Target, a YezG family immunity protein from Massilia aquatica: MVDPDQFEIMQKIVDDALTGVESGWQELIITYHVDDEMSDFVSSYIVEEGGGIMEKSARMTHQMDRLLRELRKDLAQRGKPLFSRLRLHLFANGKFDTSYGYDDVDWPALFKKDWQFFPGSGFKKSS

Starting design, a minibinder of 64 residues: MKEITLEELKELLKKLKEMPEEEADEELKKFSENLYKFPSEDGYRYYALPMGTHTIYFQIPKNQ

This is the structural model for those sequences.
């Protein structure tokens, strides 16, 4: 049984993520990591293109982060553990699955390749 | 612009939660070209820092 407030939050996240997604998309995946200091998410979708399956970036917004933090807070207020990881998997037929993780986020491992995209920004690789 | 490791960023984010707002703003100027600030109706200030295919989000309390 899904709490109506949680369903509404999830619907808003899905609606925001689908903005600008190409017609013919098949699956959309949001991967979210969060702790007390910061959060990160990646939003992508799958579409058939040129005889194969292509993965493309989907919309990632501040509002999506706010809604995910709201969900985290709401679940914790209802007695659930604070999740550190959420995967939302949406299918073109409108069904979606969610899965939660609670282990500490290994931020260095998560950002290993992407950290190198900040030359001159004040960030360095820490490995 | 100053260079910072991920570990240094995490420590800075922890300290920003406890700093007076003016000091926090001073520290955040180090990221002014790469940092997005968002309007807010609650007790927090919200930011996004793009880094390649990822975007780091964080929040800082308004009142210190």
């Amino acid at each position: 049984m899904v709490d109506p407030d949680q369903f509404e939050i999830m619907q808003k996240i899905v609606d925001d993520a689908l903005t600008g997604v190409e017609s013919g998309w098949q699956e959309l995946i949001i991967t979210y990591h969060v702790d007390d200091e910061m959060s990160d998410f990646v939003s992508s979708y799958i579409v058939e293109e040129g005889g194969g399956i292509m993965e493309k970036s989907a919309r990632m917004t501040h509002q999506m982060d706010r809604l995910l933090r709201e969900l985290r807070k709401d679940l914790a207020q209802r007695g659930k553990p604070l999740f550190s990881r959420l995967r939302l998997h949406l299918f073109a037929n409108g069904k979606f699955d969610t899965s939660y993780g609670y282990d500490d986020v290994d931020w260095p491992a998560l950002f290993k390749k992407d950290w190198q995209f900040f030359p001159g920004s004040g960030f360095k690789k820490s490995s | 612009m100053k260079e910072i490791t991920l570990e240094e960023l995490k420590e800075l984010l922890k300290k920003l939660k406890e700093m007076p707002e003016e000091e926090a703003d001073e520290e955040l100027k180090k990221f002014s070209e790469n940092l997005y600030k968002f309007p807010s109706e609650d007790g927090y200030r919200y930011y996004a820092l793009p880094m390649g295919t990822h975007t780091i989000y964080f929040q800082i309390p308004k009142n210190q």

The site centred on an exposed, acidic strand edge of the target, running from Asp35 to Phe41 with Met38 in the middle. On one side lay a helix bearing His62, Asp65, Arg66 and Arg69, and on the other a helical patch of Trp107, Pro108, Leu110, Phe111 and Asp114. The starting binder paired its third strand with that edge and laid its first helix over the aromatic patch. All structures and all changes in binding described here were computed, not measured.

The first mutant was Lys10Arg, in the binder's first helix. The lysine formed salt bridges with the target's Asp35 and Glu37 and lay against Met38 and Trp107. Lys10Arg made predicted binding weaker, and the complex could no longer be modelled reliably. Since the charge was conserved, the bulkier guanidinium may have fitted poorly in this version of the interface.

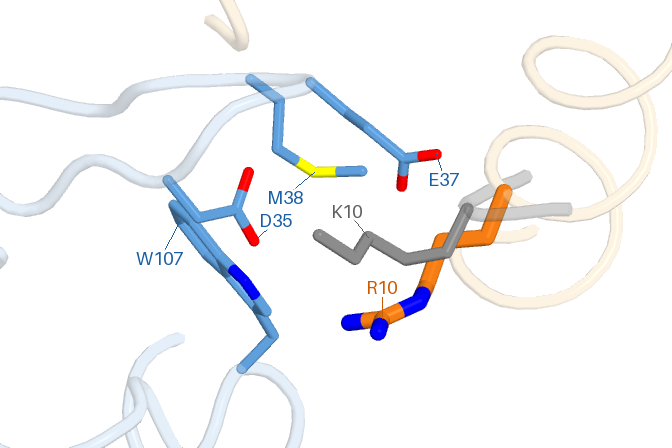
Lys10Arg beside Asp35, Glu37, Met38 and Trp107, with the old side chain gray, the new one orange and the target's residues blue. In every panel, a dashed line is a polar contact in that particular model; some don't hold up in repeat predictions, and the text doesn't count them.

Leu9Lys/Lys17Met altered the same helix, where Leu9 had no steady target contact and Lys17 hydrogen-bonded to the backbone of the target's Asp36. The modelled interaction was essentially unaffected, and the starting design remained the baseline. In a shifted pose, Lys9 reached the target's Asp35 and Trp107, while Lys10 lost its bridge to Asp35 and Met17 made no lasting contact. One lysine seemed largely to have taken over from another.

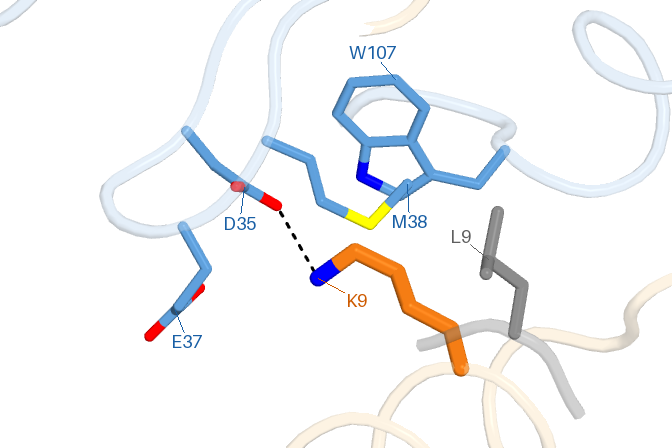
Leu9Lys near the target's Asp35, Glu37, Met38 and Trp107, with the old binder laid onto the new pose.

Leu49Phe enlarged a second-strand residue that had no regular contact with the target. It left the design a weaker predicted binder, with no dependable pose. The contacts offered no explanation, though the ring may have crowded its neighbours.

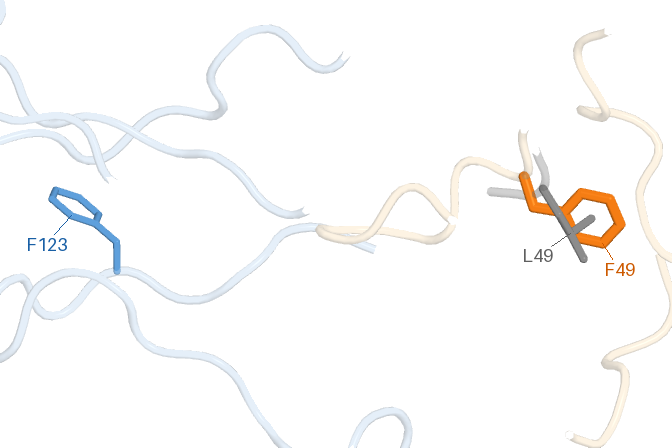
Leu49Phe and the target's Phe123.

His54Trp/Tyr57Thr/Phe58Tyr changed the third strand. His54 hydrogen-bonded to the target's Asp40 and touched Leu110 and Phe111, and Phe58 rested on Met38. Tyr57 made backbone hydrogen bonds with the target's Ser39 and Arg69 and lay among Phe41, Thr61, His62 and Asp65. The edits made predicted binding much weaker, and no convincing complex emerged. Blame could not be divided, but threonine would cover far less of the surface that tyrosine had occupied.

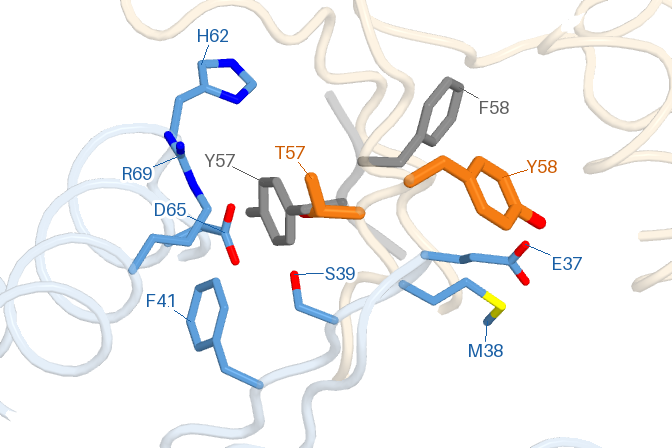
Tyr57Thr and Phe58Tyr with the target's Glu37, Met38, Ser39, Phe41, His62, Asp65 and Arg69.

His54Tyr/Tyr57Leu revisited the histidine beside the target's Asp40 and the tyrosine between its Phe41 and His62. The computed interaction suffered badly, again without a reliable pose. Keeping Phe58 was therefore not enough. A larger ring at 54, the loss of the ring at 57, or both could have been responsible.

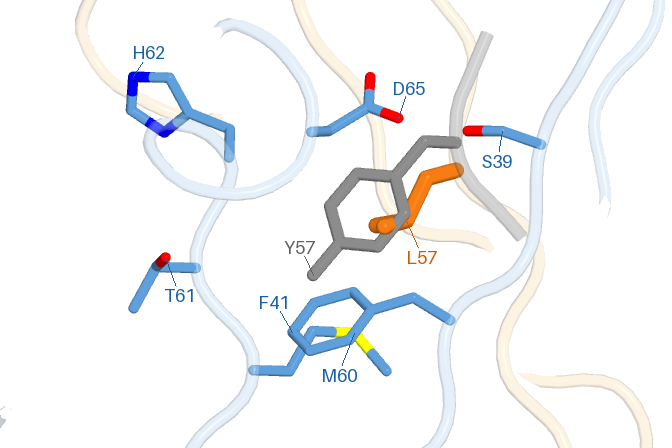
Tyr57Leu among the target's Ser39, Phe41, Met60, Thr61, His62 and Asp65.

Met51Ile replaced a second-strand methionine that leaned on the target's Phe118. It left the design a stronger predicted binder and became the baseline. Isoleucine touched the same ring, so the gain came with no new partner. A stiffer, beta-branched side chain suits a strand and may have steadied this part of the binder.

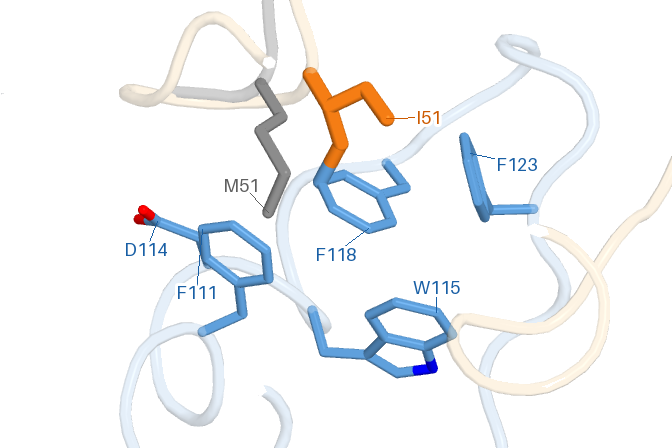
Met51Ile with the target's Phe111, Asp114, Trp115, Phe118 and Phe123.

Ile51Leu then swapped that isoleucine, against the target's Phe118, for its isomer. Predicted binding became weaker. Leucine still reached Phe118, but the binder's His54 lost a hydrogen bond and packing that it had with the target's Asp114 in the baseline. With isoleucine ahead of both methionine and leucine, branching at the beta carbon seemed to matter more than hydrophobicity alone.

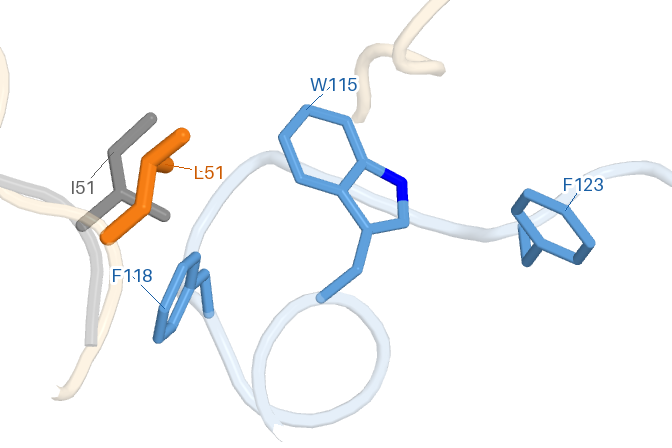
Ile51Leu near the target's Trp115, Phe118 and Phe123.

Phe38Leu/Thr53His changed a first-strand ring that touched the target's His62 and a loop threonine that hydrogen-bonded to its Asp114. The modelled interaction suffered heavily, and the binder could not be placed with confidence. Either edit could have done it, since leucine lacks a flat aromatic face and histidine cannot easily mimic the short reach of a threonine hydroxyl.

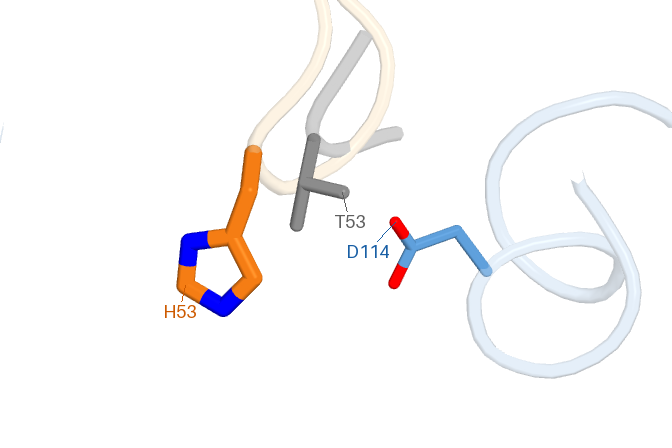
Thr53His beside the target's Asp114.

Leu6Ile/His54Arg altered two residues facing the aromatic patch. Leu6 sat against the target's Trp107, Pro108, Phe111 and Trp115, and His54 touched Phe111 while hydrogen-bonding to Asp40 and Asp114. The pair yielded a stronger predicted binder and was carried forward. The pose shifted, Ile6 added the target's Met38 to its contacts, and Arg54 formed a salt bridge with Asp40 while lying along Leu110, Phe111 and Asp114. A long, positive side chain plausibly suited a hydrophobic patch flanked by carboxylates, though neither edit was tested alone.

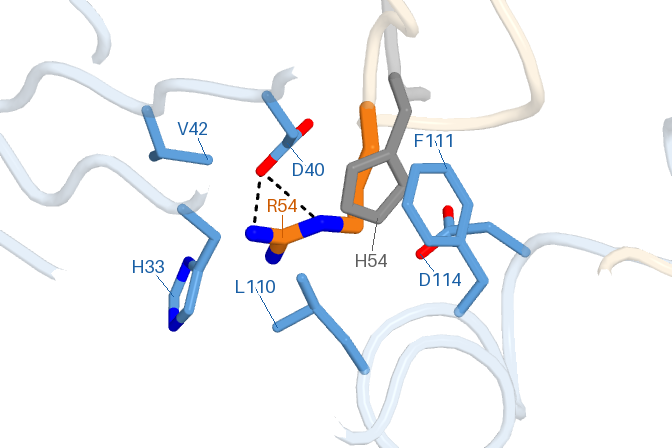
His54Arg among the target's His33, Asp40, Val42, Leu110, Phe111 and Asp114.

Tyr57His came next, at a tyrosine that now paired with the target's Ser39 and touched Phe41, His62 and Asp65. This single edit made predicted binding much weaker. Histidine kept the backbone pairing and the Asp65 contact but lost Phe41 and His62. Strand pairing alone was apparently insufficient, and the smaller, more polar ring probably left the pocket underfilled.

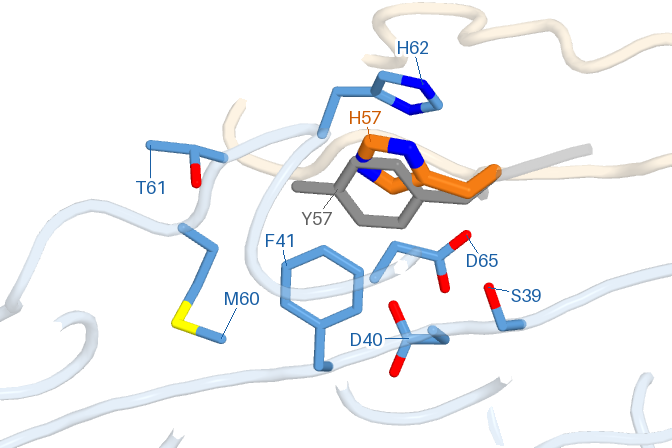
Tyr57His with the target's Ser39, Asp40, Phe41, Met60, Thr61, His62 and Asp65.

Thr53Gly/Tyr57Trp enlarged that same ring and removed the threonine, which held the target's Asp114 through both side-chain and backbone hydrogen bonds. The computed interaction suffered severely. Trp57 kept the tyrosine's contacts and added the target's Met60, Thr61 and Arg69, but Gly53 lost hold of the target, the pose moved, and the binder's Ile4 and Leu9 left the target's Trp115. The cost may have come from a loosened loop, an oversized ring, or both.

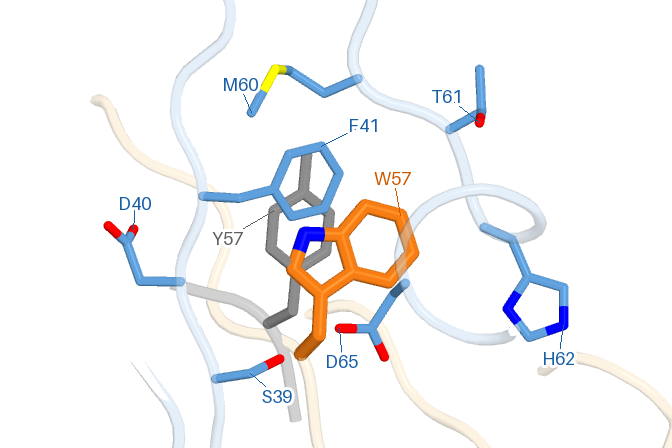
Tyr57Trp with the target's Ser39, Asp40, Phe41, Met60, Thr61, His62 and Asp65.

Ser32Gln/Phe38Leu combined a loop position that had no steady target contact with the ring against the target's His62. It left the design a far weaker predicted binder. Gln32 gained no partner and Leu38 still touched His62, but in the shifted pose Lys10 lost its bridge to the target's Glu37 and Thr53 its backbone bond to Asp114. Both mutants carrying Phe38Leu had fared badly, which suggested, without isolating it, a preference for an aromatic ring here.

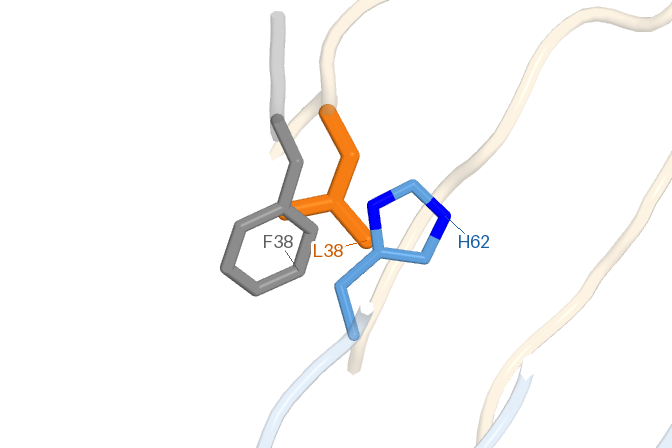
Phe38Leu beside the target's His62.

Arg54Glu/Thr55Ser reversed the charge of the arginine bridging to the target's Asp40 and trimmed a threonine that shared a backbone hydrogen bond with that aspartate. The edits made predicted binding far weaker, and no credible pose was found. The likeliest cause was repulsion of the glutamate by the target's Asp40 and Asp114, although serine also favours a strand less than threonine does.

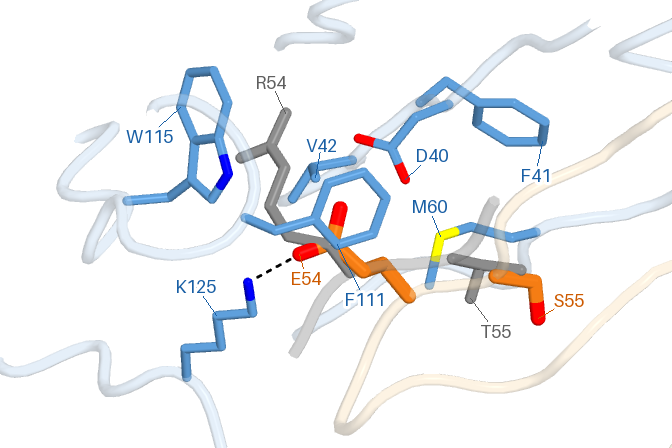
Arg54Glu and Thr55Ser near the target's Asp40, Phe41, Val42, Met60, Phe111, Trp115 and Lys125.

In Lys10Arg/Leu13Ile/Phe38Tyr, the outgoing lysine bridged the target's Asp35 and Glu37, the leucine covered its Glu37 and Met38, and the phenylalanine met its His62. The modelled interaction benefited, and this became the baseline. Arg10 kept the Asp35 bridge, Ile13 only grazed the target, and Tyr38 stayed on His62. As the pose shifted, the binder gave up contacts with the target's Trp115, and its Glu3 engaged the target's loop at Gly120 and Gly122. No single edit could be credited. Lys10Arg had been unfavourable alone in the starting design, so either its effect depended on context or its companions outweighed it.

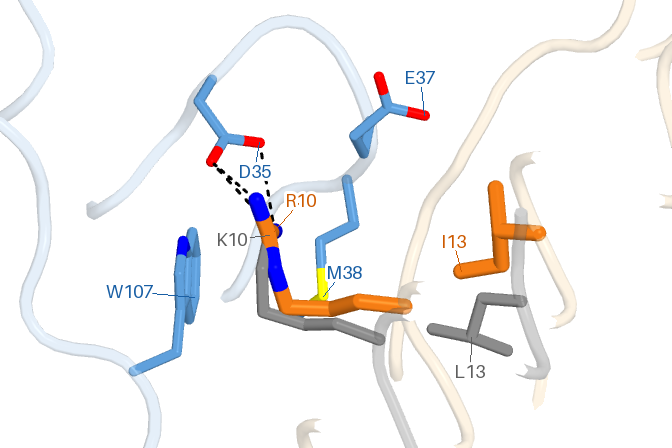
Lys10Arg and Leu13Ile with the target's Asp35, Glu37, Met38 and Trp107.

Met1Gly/Thr55Ile/Ile56Val changed the binder's first residue, which had no steady contact, and two third-strand positions. Thr55 brushed the target's Ser39 and Asp40, while Ile56 nestled against Met38, Phe111 and Phe123. The result was a much weaker predicted binder. Gly1 and Ile55 added no contacts of note, Val56 fell short of Phe123, and the pose shifted, with Glu3 releasing the target's glycine-rich loop. The missing methyl group at 56 may have helped hold that loop in place.

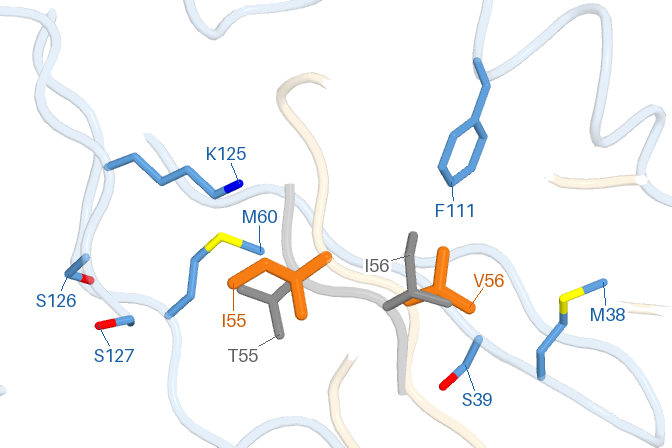
Ile56Val and Thr55Ile near the target's Met38, Ser39, Met60, Phe111, Lys125, Ser126 and Ser127.

Glu41Asp/Ile56Val/Gln59Arg shortened the same isoleucine, along with a loop glutamate that lacked steady contacts, and replaced a glutamine that skimmed the target's Arg69. Predicted binding was weaker. Val56 again missed the target's Phe123, and Glu3 again lost the loop. Arg59 gained backbone hydrogen bonds with the target's Asp36 and Glu37 but brought its charge close to Arg69 and Arg72, which may have offset them.

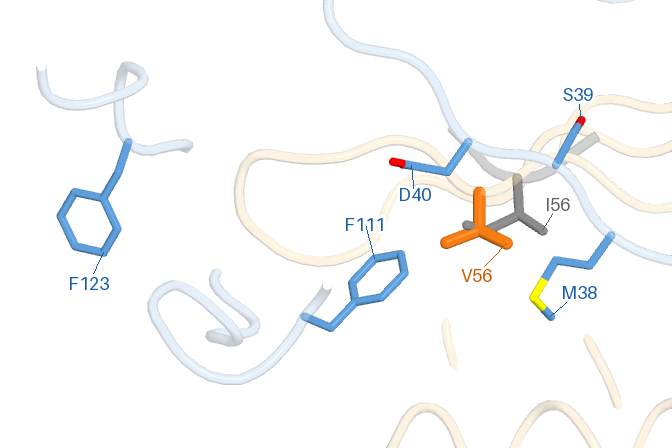
Ile56Val with the target's Met38, Ser39, Asp40, Phe111 and Phe123.

Glu41Asp/Leu49Ile/Ile60Val involved three binder residues with no steady target contact. The computed interaction suffered. Only Ile49 found a partner, the target's Phe123, and the pose shifted, restoring the earlier Trp115 contacts while Glu3 lost Gly120 and Gly122. These edits presumably acted indirectly, and the contacts did not show which mattered.

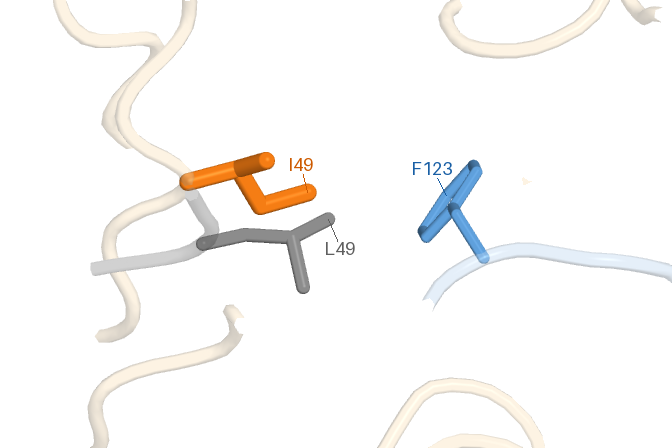
Leu49Ile and the target's Phe123, with the old binder laid onto the new pose.

Pro20Ser/Gln59Arg paired a loop proline lacking target contacts with the glutamine at the edge of the target's Arg69. It left the design a weaker predicted binder. Arg59 made a salt bridge with the target's Asp36 and backbone bonds to Asp36 and Glu37, yet again sat near Arg69 and Arg72. The binder's Glu3 and Ile4 also lost the target's Gly120 and Phe123, respectively. Charge repulsion would fit both Gln59Arg mutants, although losing the proline's rigidity could have contributed here.

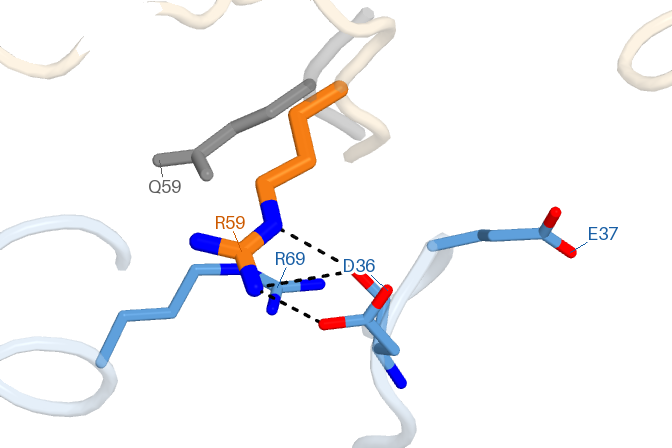
Gln59Arg with the target's Asp36, Glu37 and Arg69.

The best design overall was thus Leu6Ile/Lys10Arg/Leu13Ile/Phe38Tyr/Met51Ile/His54Arg, predicted to bind far better than the start and modelled with a confident interface.

Final design: MKEITIEELRELIKKLKEMPEEEADEELKKFSENLYKYPSEDGYRYYALPIGTRTIYFQIPKNQ

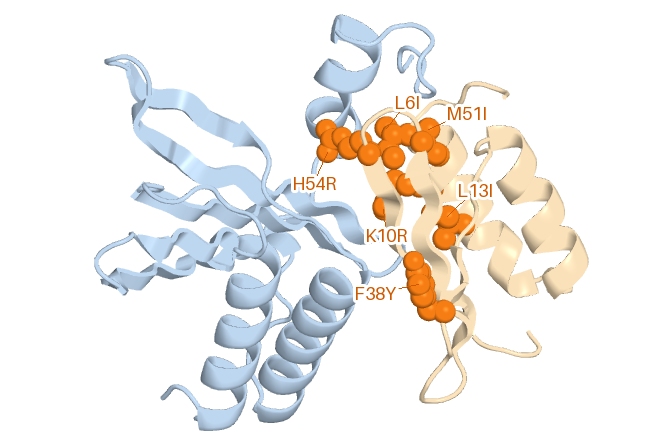
The whole final complex, with the target pale blue, the binder pale orange and the side chains that differ from the start as orange spheres.

For this target, the predictions favoured a binder strand paired with the target's Ser39 and supported on both faces. On one face, binder Tyr57 filled the space by the target's Phe41, His62 and Asp65, with an aromatic at binder position 38 against His62. On the other, binder Ile6 and Ile56 covered the target's Met38, Phe111 and Phe123, and beta-branched Ile51 also met Phe123. The target's acids were best served by a positive residue at binder position 10 for Asp35, arginine at 54 for Asp40 and Asp114, and threonine at 53 for Asp114. In the best model, the binder's N-terminal residues also held the target's loop from Gly120 to Ser126, a grip that loosened in every later mutant.

The clearest things to avoid were histidine at binder position 57, methionine or leucine at 51, and phenylalanine at 49. From combined edits, and so less certainly, the predictions also disfavoured other replacements of Tyr57, an acid or large ring at 54, loss of Thr53, leucine at 38, valine at 56, and arginine at 59 beside the target's own arginines.